# Shaping a nanobody against a putative phosphonate-transporting ATPase

A glutamate on a helix of the target, a putative phosphonate-transporting ATPase from Tetrasphaera jenkinsii, meets the starting nanobody through charge, hydrogen bonding and packing at once.

Target sequence: MLRHHIGVVPQEDLIHRQLTARQALRYAAELRFPADVAPGDRLARVEATIAELGLIEHADTVVDRLSGGQRKRTSVAMELLTQPSLLFLDEPTSGLDPGLDKSVMTTLRELATGERTVVVITHSVANLGVCDNVLVLAPGGLVLRST

Starting nanobody: QVQLQESGGGLVAAGGSLRLSCAASGNIAYMFKLGWYRQAPGKERELVASINVFLITKYADSVKGRFTISRDNAKNTVYLAMASLKPEDTAVYYCAARKPGGFFLGGDEPEDYDYWGQGTQVTVSS

Folding the sequences together gives this model.
């Protein structure tokens, strides 16, 4: 666990602190997508994702200067663009307005089709209906409900 | 401004196949979602299939396993491959596109889409 964070944190810190949101997303998309994806399609996907998450006016702001909500949306965008087979998202909609919260959760639902598994940790009950399974935990990690 | 034009409709016998095409005047690679809708006489326009920028697809239950939506960004074209056609598939088929930035709240309601084609008739004879 700690070794995993060390290997990612230095690179993530450099991306977050030195790059704009747009640059960070473009690099993430380039590193993740197969070489057979046309470069123009990669860039269009990045731009469409920036716009969908309401980041257009802040896309050319250095990540370190973004608000907490804008950084969260950038992080969500990165996960949407890279589409790993297993996604763990810790409070992915925290601090988002209700419309954007629903948009993010619905998009994550759509990503979970087929072979992908998406795990969301959240305190929000507003959009639990999109989930296949809900695990409710008490203090100490005790399972109170499982659906 | 994006203009959409459907083609490939026509008369086909039950069990047959058709491939609908939707040519776009704008860059569809930027569109967050593309969709096919259909409207039979006296019925409301209904979703047939949609595909988003991540290539994630959604299908109406009535067409799952028979229809396939795809997008070819290089040709600015959206396709609907229809197989095992049934008389109840008879309708006007419309191509639709949604710009990004609308927050994905309802997904596939007709009012969520910004651009629509003129439609192409598909008639399936028994």
């Amino acid at each position: 666990m700690l070794r995993h964070h060390i290997g990612v944190v230095p690179q993530e810190d450099l991306i977050h602190r030195q790059l704009t949101a747009r640059q960070a997303l473009r690099y993430a998309a380039e590193l993740r997508f197969p070489a057979d994806v046309a470069p123009g399609d990669r860039l269009a996907r990045v731009e469409a994702t920036i716009a969908e998450l309401g980041l257009i006016e802040h896309a050319d702001t250095v990540v370190d200067r973004l608000s907490g909500g804008q950084r969260k949306r950038t992080s969500v965008a990165m996960e949407l663009l890279t589409q790993p087979s297993l996604l763990f998202l810790d409070e992915p909609t925290s601090g988002l307005d209700p419309g954007l919260d629903k948009s993010v959760m619905t998009t994550l639902r759509e990503l979970a089709t087929g072979e992908r598994t998406v795990v969301v940790i959240t305190h929000s009950v507003a959009n639990l209906g999109v989930c296949d399974n809900v695990l409710v935990l008490a203090p100490g990690g005790l399972v109170l409900r499982s659906t | 401004q994006v203009q959409l034009q459907e083609s490939g409709g026509g008369l086909v016998a039950a069990g047959g196949s058709l491939r609908l095409s939707c040519a776009a005047s704008g860059n569809i690679a930027y569109m967050f979602k593309l969709g096919w809708y259909r409207q039979a006489p006296g019925k409301e326009r209904e979703l047939v299939a949609s595909i988003n920028v991540f290539l994630i697809t959604k299908y109406a239950d009535s067409v799952k396993g028979r229809f396939t939506i795809s997008r070819d960004n290089a040709k600015n074209t959206v396709y609907l491959a229809m197989a095992s056609l049934k008389p109840e598939d008879t309708a006007v088929y419309y191509c639709a596109a949604r710009k990004p930035g609308g927050f994905f709240l309802g997904g596939d309601e007709p009012e969520d889409y910004d651009y629509w084609g003129q439609g192409t008739q598909v008639t399936v004879s028994s």

Numbering is sequential along each chain, with no antibody scheme. All structures, and the direction of every binding change, are computed predictions that no measurement has confirmed.

That glutamate, target E52, forms a salt bridge with binder R98 and hydrogen-bonds to the CDR3 backbone. Nearby, CDR1 lies against target A48, and CDR2 reaches target L80, L81 and L111. Each mutant carries substitutions in the binder and is compared with its parent, the best design so far.

## G101L + F103M + F104Q

Q: In CDR3, the G101 and F104 backbones hydrogen-bond to target E52, while F103 rests on target L100 and F104 on target S103. What does G101L + F103M + F104Q do?

A: It is predicted to be strongly deleterious, with no reliable binding pose. Lost aromatic packing or crowding at the former glycine could be responsible.

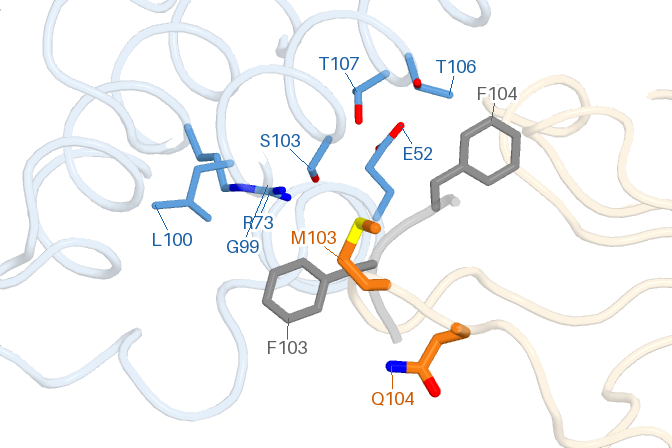
F103M and F104Q near target E52, L100 and S103, with old side chains gray, new ones orange and target residues blue. These views use one predicted model apiece and draw its polar contacts as dashes; some don't hold up in repeat predictions, and the text doesn't count them.

## V53E + I56Y

Q: In CDR2, V53 contacts target R45, and I56 lies against target E110 and L111. How does V53E + I56Y fare?

A: It comes out far behind in the prediction and cannot be placed confidently. Despite the nearby arginine, glutamate may be costly to bury, or tyrosine too bulky.

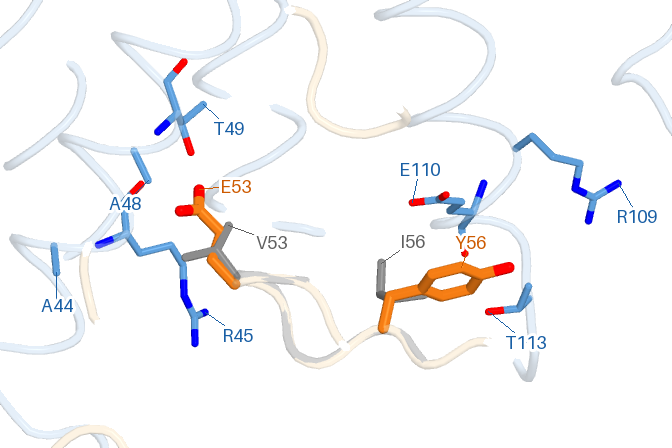
V53E and I56Y laid onto the parent's pose, near target R45 and E110.

## N52S

Q: CDR2's N52 only grazes target E110. What happens with N52S?

A: The substitution is predicted to be deleterious, and the pose becomes uncertain. So faint a contact hardly explains this; asparagine may help shape the loop.

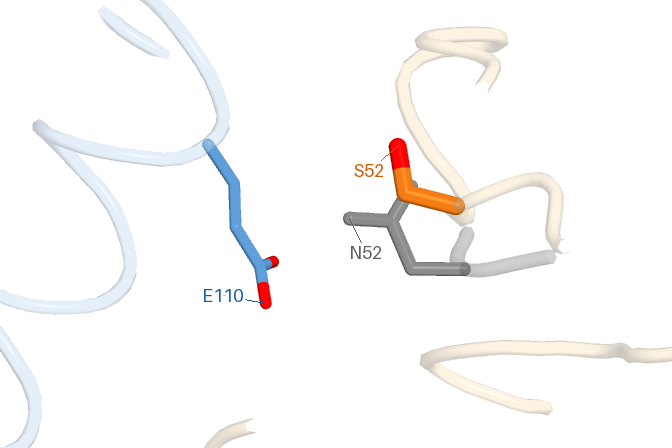
N52S beside target E110.

## V53L + F104W + L105V

Q: Binder V53 meets target R45, F104 bonds to target E52 and S103, and L105 brushes that serine. What about V53L + F104W + L105V?

A: This mutant comes out behind in the prediction, without a dependable pose. All the side chains remain hydrophobic, suggesting a problem of shape.

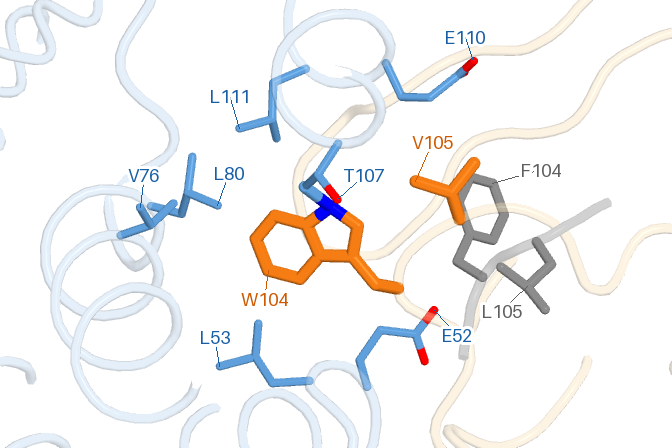
F104W and L105V with target E52, L80 and T107.

## F54L + F103N

Q: CDR2's F54 sits against target T49, L80 and L81, and CDR3's F103 against target L100. What follows from F54L + F103N?

A: The pair is predicted to be strongly deleterious, and no convincing complex emerges. The smaller replacements probably cover the target's leucines less well, though their effects cannot be separated.

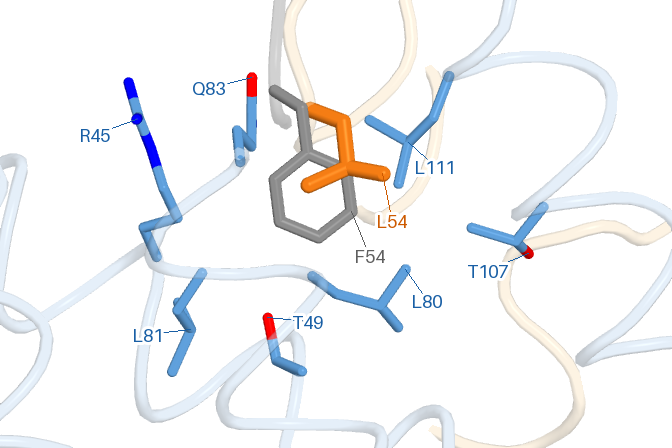
F54L laid onto the parent's pose, near target T49, L80 and L81.

## V53I

Q: Binder V53 leans on target R45 and hydrogen-bonds to it through the backbone. What does the extra carbon of V53I do?

A: It is predicted to be beneficial, and this mutant becomes the parent. I53 now contacts target A48 and T49, while binder F103 gains a backbone hydrogen bond to target E52 and packing against target L96. Isoleucine may fill the space along the helix better, helping CDR3 settle.

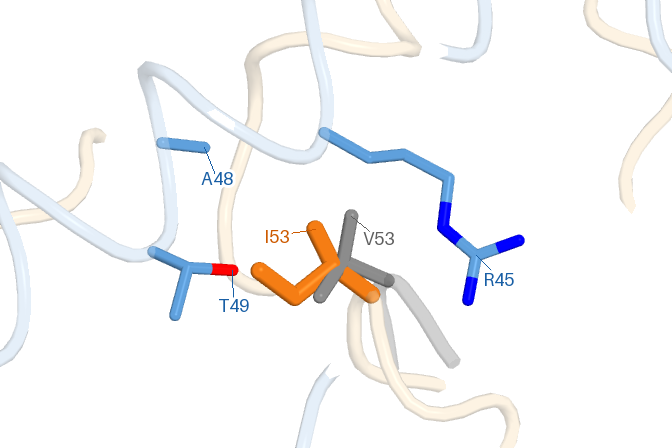
V53I beside target R45, A48 and T49.

## F32E + F103L

Q: CDR1's F32 rests on target E52. Binder F103 bonds to that glutamate through its backbone and nestles among target L53, R73, L96, L100 and V104. How does F32E + F103L compare?

A: It comes out far behind in the prediction, its placement unresolved. The new carboxylate may repel target E52, and leucine may underfill the ring's space.

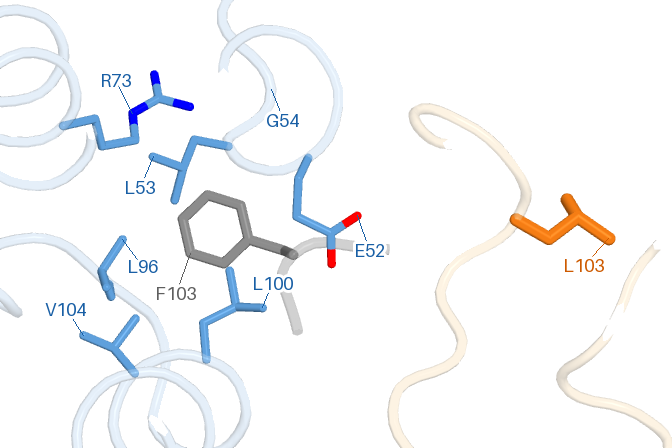
F103L laid onto the parent's pose, among target L53, L96 and L100.

## F54Y + L105S + E111K

Q: Binder F54 contacts target T49, L80 and Q83, L105 lies on target L100, and CDR3's E111 has no lasting partner. What does F54Y + L105S + E111K bring?

A: It comes out ahead in the prediction, and all three substitutions carry forward. In a shifted pose, Y54 hydrogen-bonds to target T49 and packs against target R45, L80 and T107. S105 skims target K102, and K111 stays free. Binder K33 gains a salt bridge and N52 a hydrogen bond, both with target E110, while I53 trades target A48 for R45. Tyrosine plausibly suits a hydrophobic patch with a polar rim, but its contribution is not isolated.

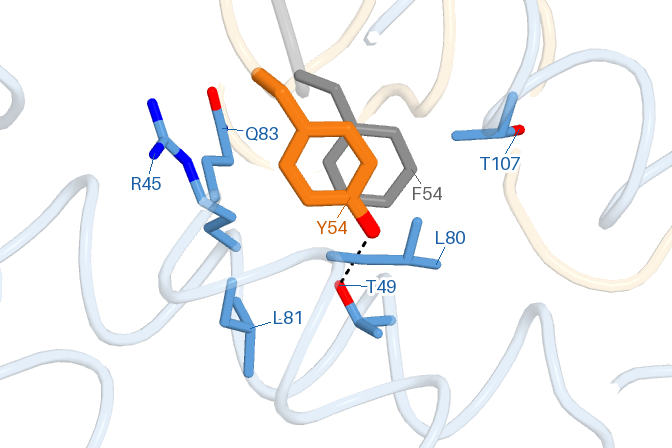
F54Y among target R45, T49, L80 and T107.

## Y30M + I53D + L55R

Q: CDR1's Y30 covers target E47 and A48, while CDR2's I53 holds target R45 and L55 brushes it. What comes of Y30M + I53D + L55R?

A: The set is predicted to be strongly deleterious, leaving no trustworthy pose. Possible causes include the lost ring, a buried aspartate and repulsion between arginines.

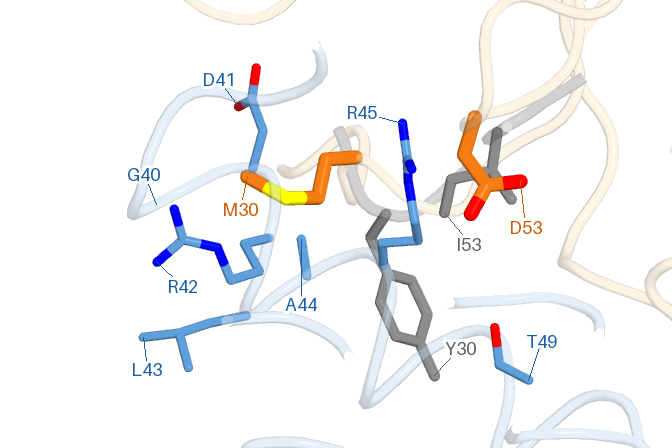
I53D and Y30M laid onto the parent's pose, near target A44, R45 and T49.

## I53V + P100R

Q: Binder I53 contacts target R45, and CDR3's P100 fits against target A48, A51 and E52. Where does I53V + P100R land?

A: Far behind in the prediction, with its binding mode undetermined. Valine undoes an earlier gain, and arginine may be too large for proline's place on the helix.

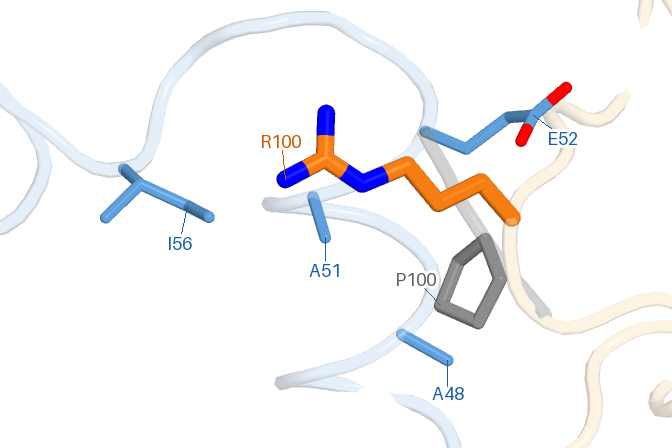
P100R laid onto the parent's pose, near target A48, A51 and E52.

## F32L + G101S

Q: Binder F32 lies over target A48 and E52, and the G101 backbone bonds to that glutamate. What is the effect of F32L + G101S?

A: It is predicted to be deleterious. S101 keeps the backbone bond, but L32 no longer reaches target A48. Binder P100 loses target A51 and E52, and N52 its bond to target E110. Looser packing on the helix seems to outweigh gains elsewhere, such as binder F103 meeting target L100.

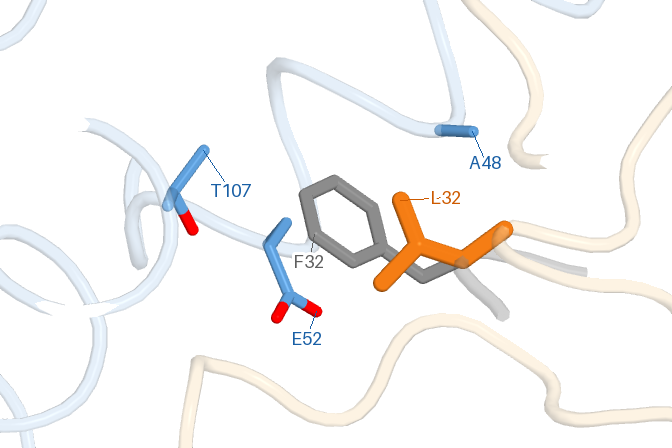
F32L near target A48, E52 and T107.

## G102S + K111E

Q: Neither G102 nor K111 in CDR3 touches the target consistently. How does G102S + K111E turn out?

A: It is predicted to be beneficial and becomes the parent. Neither new residue makes steady contact, but binder F103 gains packing against target E52, G99 and L100. Serine may restrain the loop and position that ring, although the restored glutamate could also contribute.

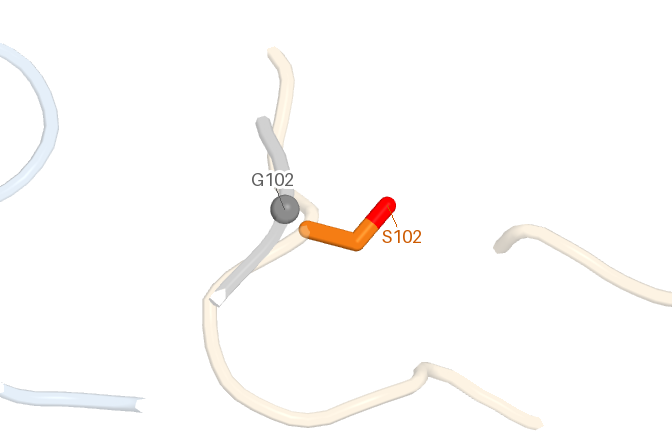
G102S, with no target residue close enough to draw.

## Y54V

Q: Binder Y54 packs against target R45, L80, L81 and T107 and hydrogen-bonds to target T49. What does Y54V do?

A: It is predicted to be strongly deleterious, and the nanobody finds no clear placement. Valine lacks both the ring's reach and the hydroxyl, so this lone substitution points to Y54 as an anchor.

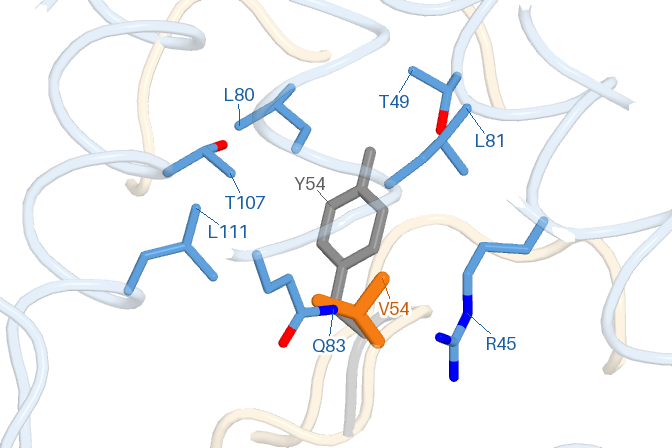
Y54V laid onto the parent's pose, near target T49, L80 and L81.

## Y30W + F32Y + P100D

Q: Binder Y30, F32 and P100 surround target A48, the latter two also touching target E52. What about Y30W + F32Y + P100D?

A: The mutant comes out far behind in the prediction, with no credible pose. Aspartate may be repelled by target E52, and larger rings may crowd the helix.

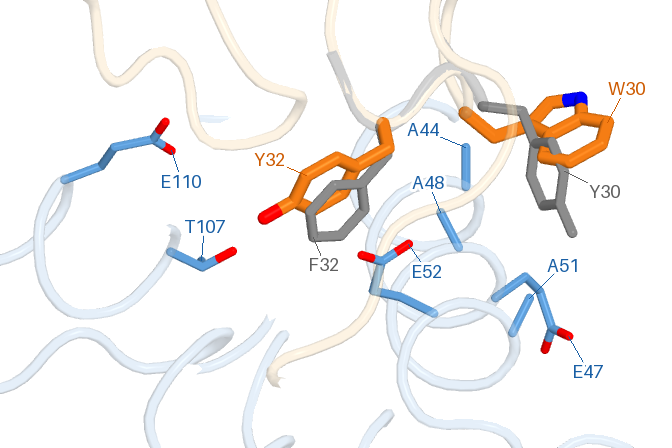
Y30W and F32Y laid onto the parent's pose, near target E47, A48 and E52.

## A29I + K58R + S105G

Q: Only light contacts link CDR1's A29 to target D41 and A44, CDR2's K58 to target E110, and CDR3's S105 to target G99 and K102. How does A29I + K58R + S105G fare?

A: It is predicted to be strongly deleterious. I29 presses on target A44, R58 remains marginal, and G105 loses contact. Binder Y30 leaves target E47 and A48 for A44, and framework N73 stops packing against target D41. Bulk at binder position 29 may displace CDR1.

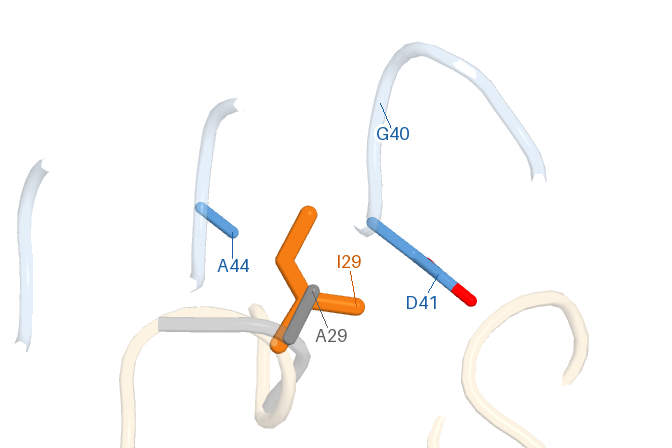
A29I beside target G40, D41 and A44.

## A29L + S105P

Q: Binder A29 skims target D41 and A44, as S105 does target G99 and K102. What results from A29L + S105P?

A: It comes out far behind in the prediction. L29 settles on target D41 and A44, while P105 has no steady partner. Binder Y30 again loses target A48, Y54 loses target T107, and F103 its packing against target E52. The repeated Y30 shift suggests crowding in CDR1, though proline may also distort CDR3.

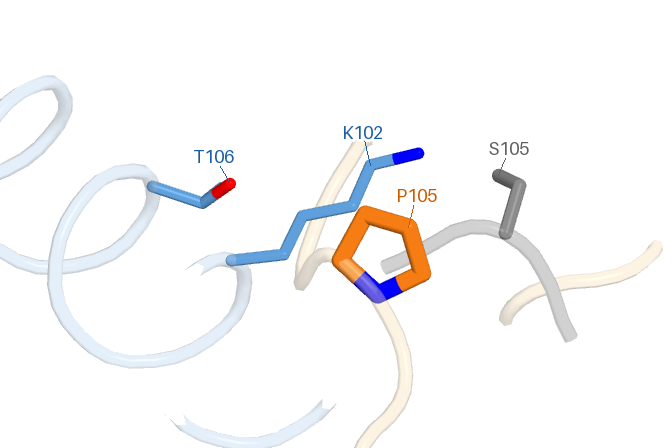
S105P near target K102 and T106, with the parent laid onto the new pose.

## S102G + S105L + G107S

Q: In CDR3, S102 has no steady partner, S105 grazes target G99 and K102, and G107 grazes target K102 and T106. What does S102G + S105L + G107S change?

A: It is predicted to be strongly deleterious. G102 and L105 touch the target only lightly, S107 disengages, and binder G106 loses its backbone hydrogen bond to target S103. An altered loop shape is a likely cause.

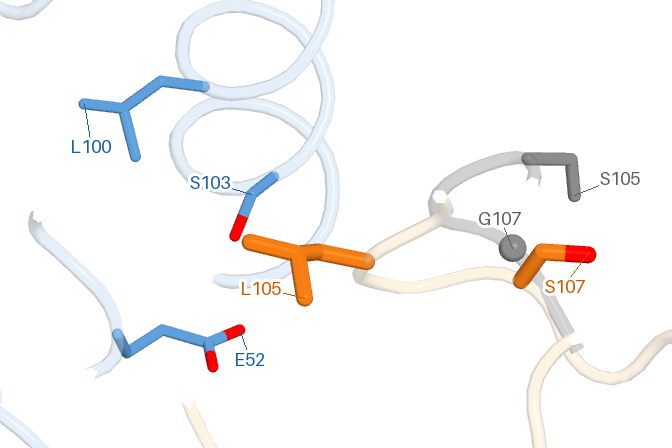
S105L and G107S with target E52, L100 and S103, the parent laid onto the new pose.

## I53V + L55G + K58R

Q: In CDR2, I53 holds target R45, L55 brushes it, and K58 just reaches target E110. How does I53V + L55G + K58R compare?

A: It comes out far behind in the prediction, and its pose is in doubt. Valine may pack less fully and glycine may loosen CDR2, while a cost from K58R cannot be excluded.

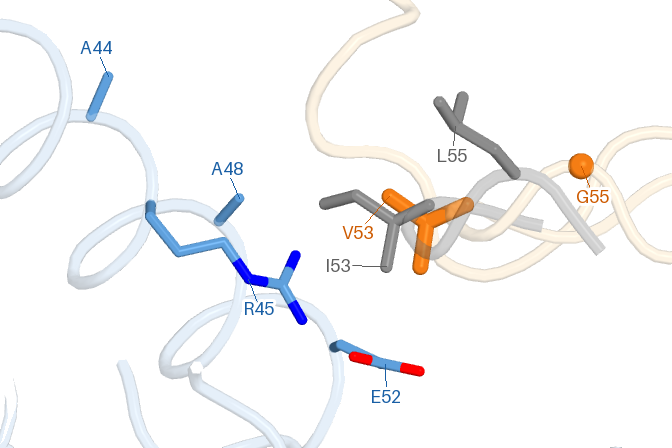
I53V and L55G near target A44, R45 and A48.

## V53I + F54Y + G102S + L105S

The best design carries these four substitutions and comes out far ahead of the start in the prediction, with a confidently modelled interface.

Final sequence: QVQLQESGGGLVAAGGSLRLSCAASGNIAYMFKLGWYRQAPGKERELVASINIYLITKYADSVKGRFTISRDNAKNTVYLAMASLKPEDTAVYYCAARKPGSFFSGGDEPEDYDYWGQGTQVTVSS

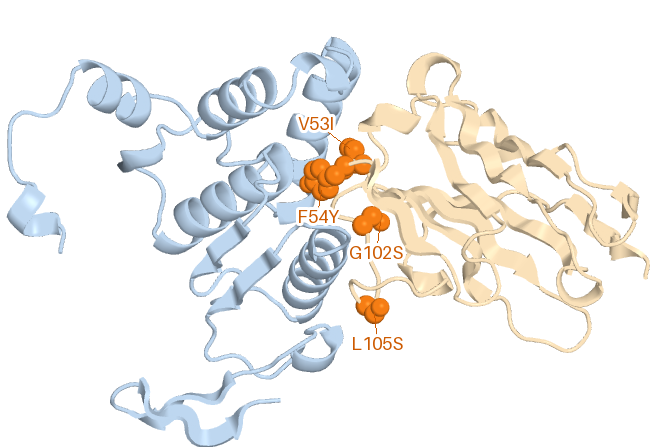
The whole final complex, with the target pale blue, the binder pale orange and side chains that differ from the start as orange spheres.

## What this target wants from a binder

In CDR2, the predictions favor isoleucine at 53 against target R45, and tyrosine at 54 to cover target L80 and L81 while bonding to target T49. Target E110 is met by the binder's positive K33, polar N52 and hydrophobic I56.

Along the helix bearing target A48 and E52, they favor the binder's aromatic Y30 and F32 and compact P100, with R98 and the G101 backbone engaging the glutamate. Further along CDR3, they favor aromatic F103 against target L100, and serines at binder positions 102 and 105, which may help present that ring and the G106 backbone.

The predictions disfavor mutants that remove these rings, add bulk at binder position 29, or put acidic side chains at binder positions 32, 53 or 100. Most of those warnings rest on combined substitutions; only the preferences for binder N52 over serine, I53 over valine and Y54 over valine are isolated.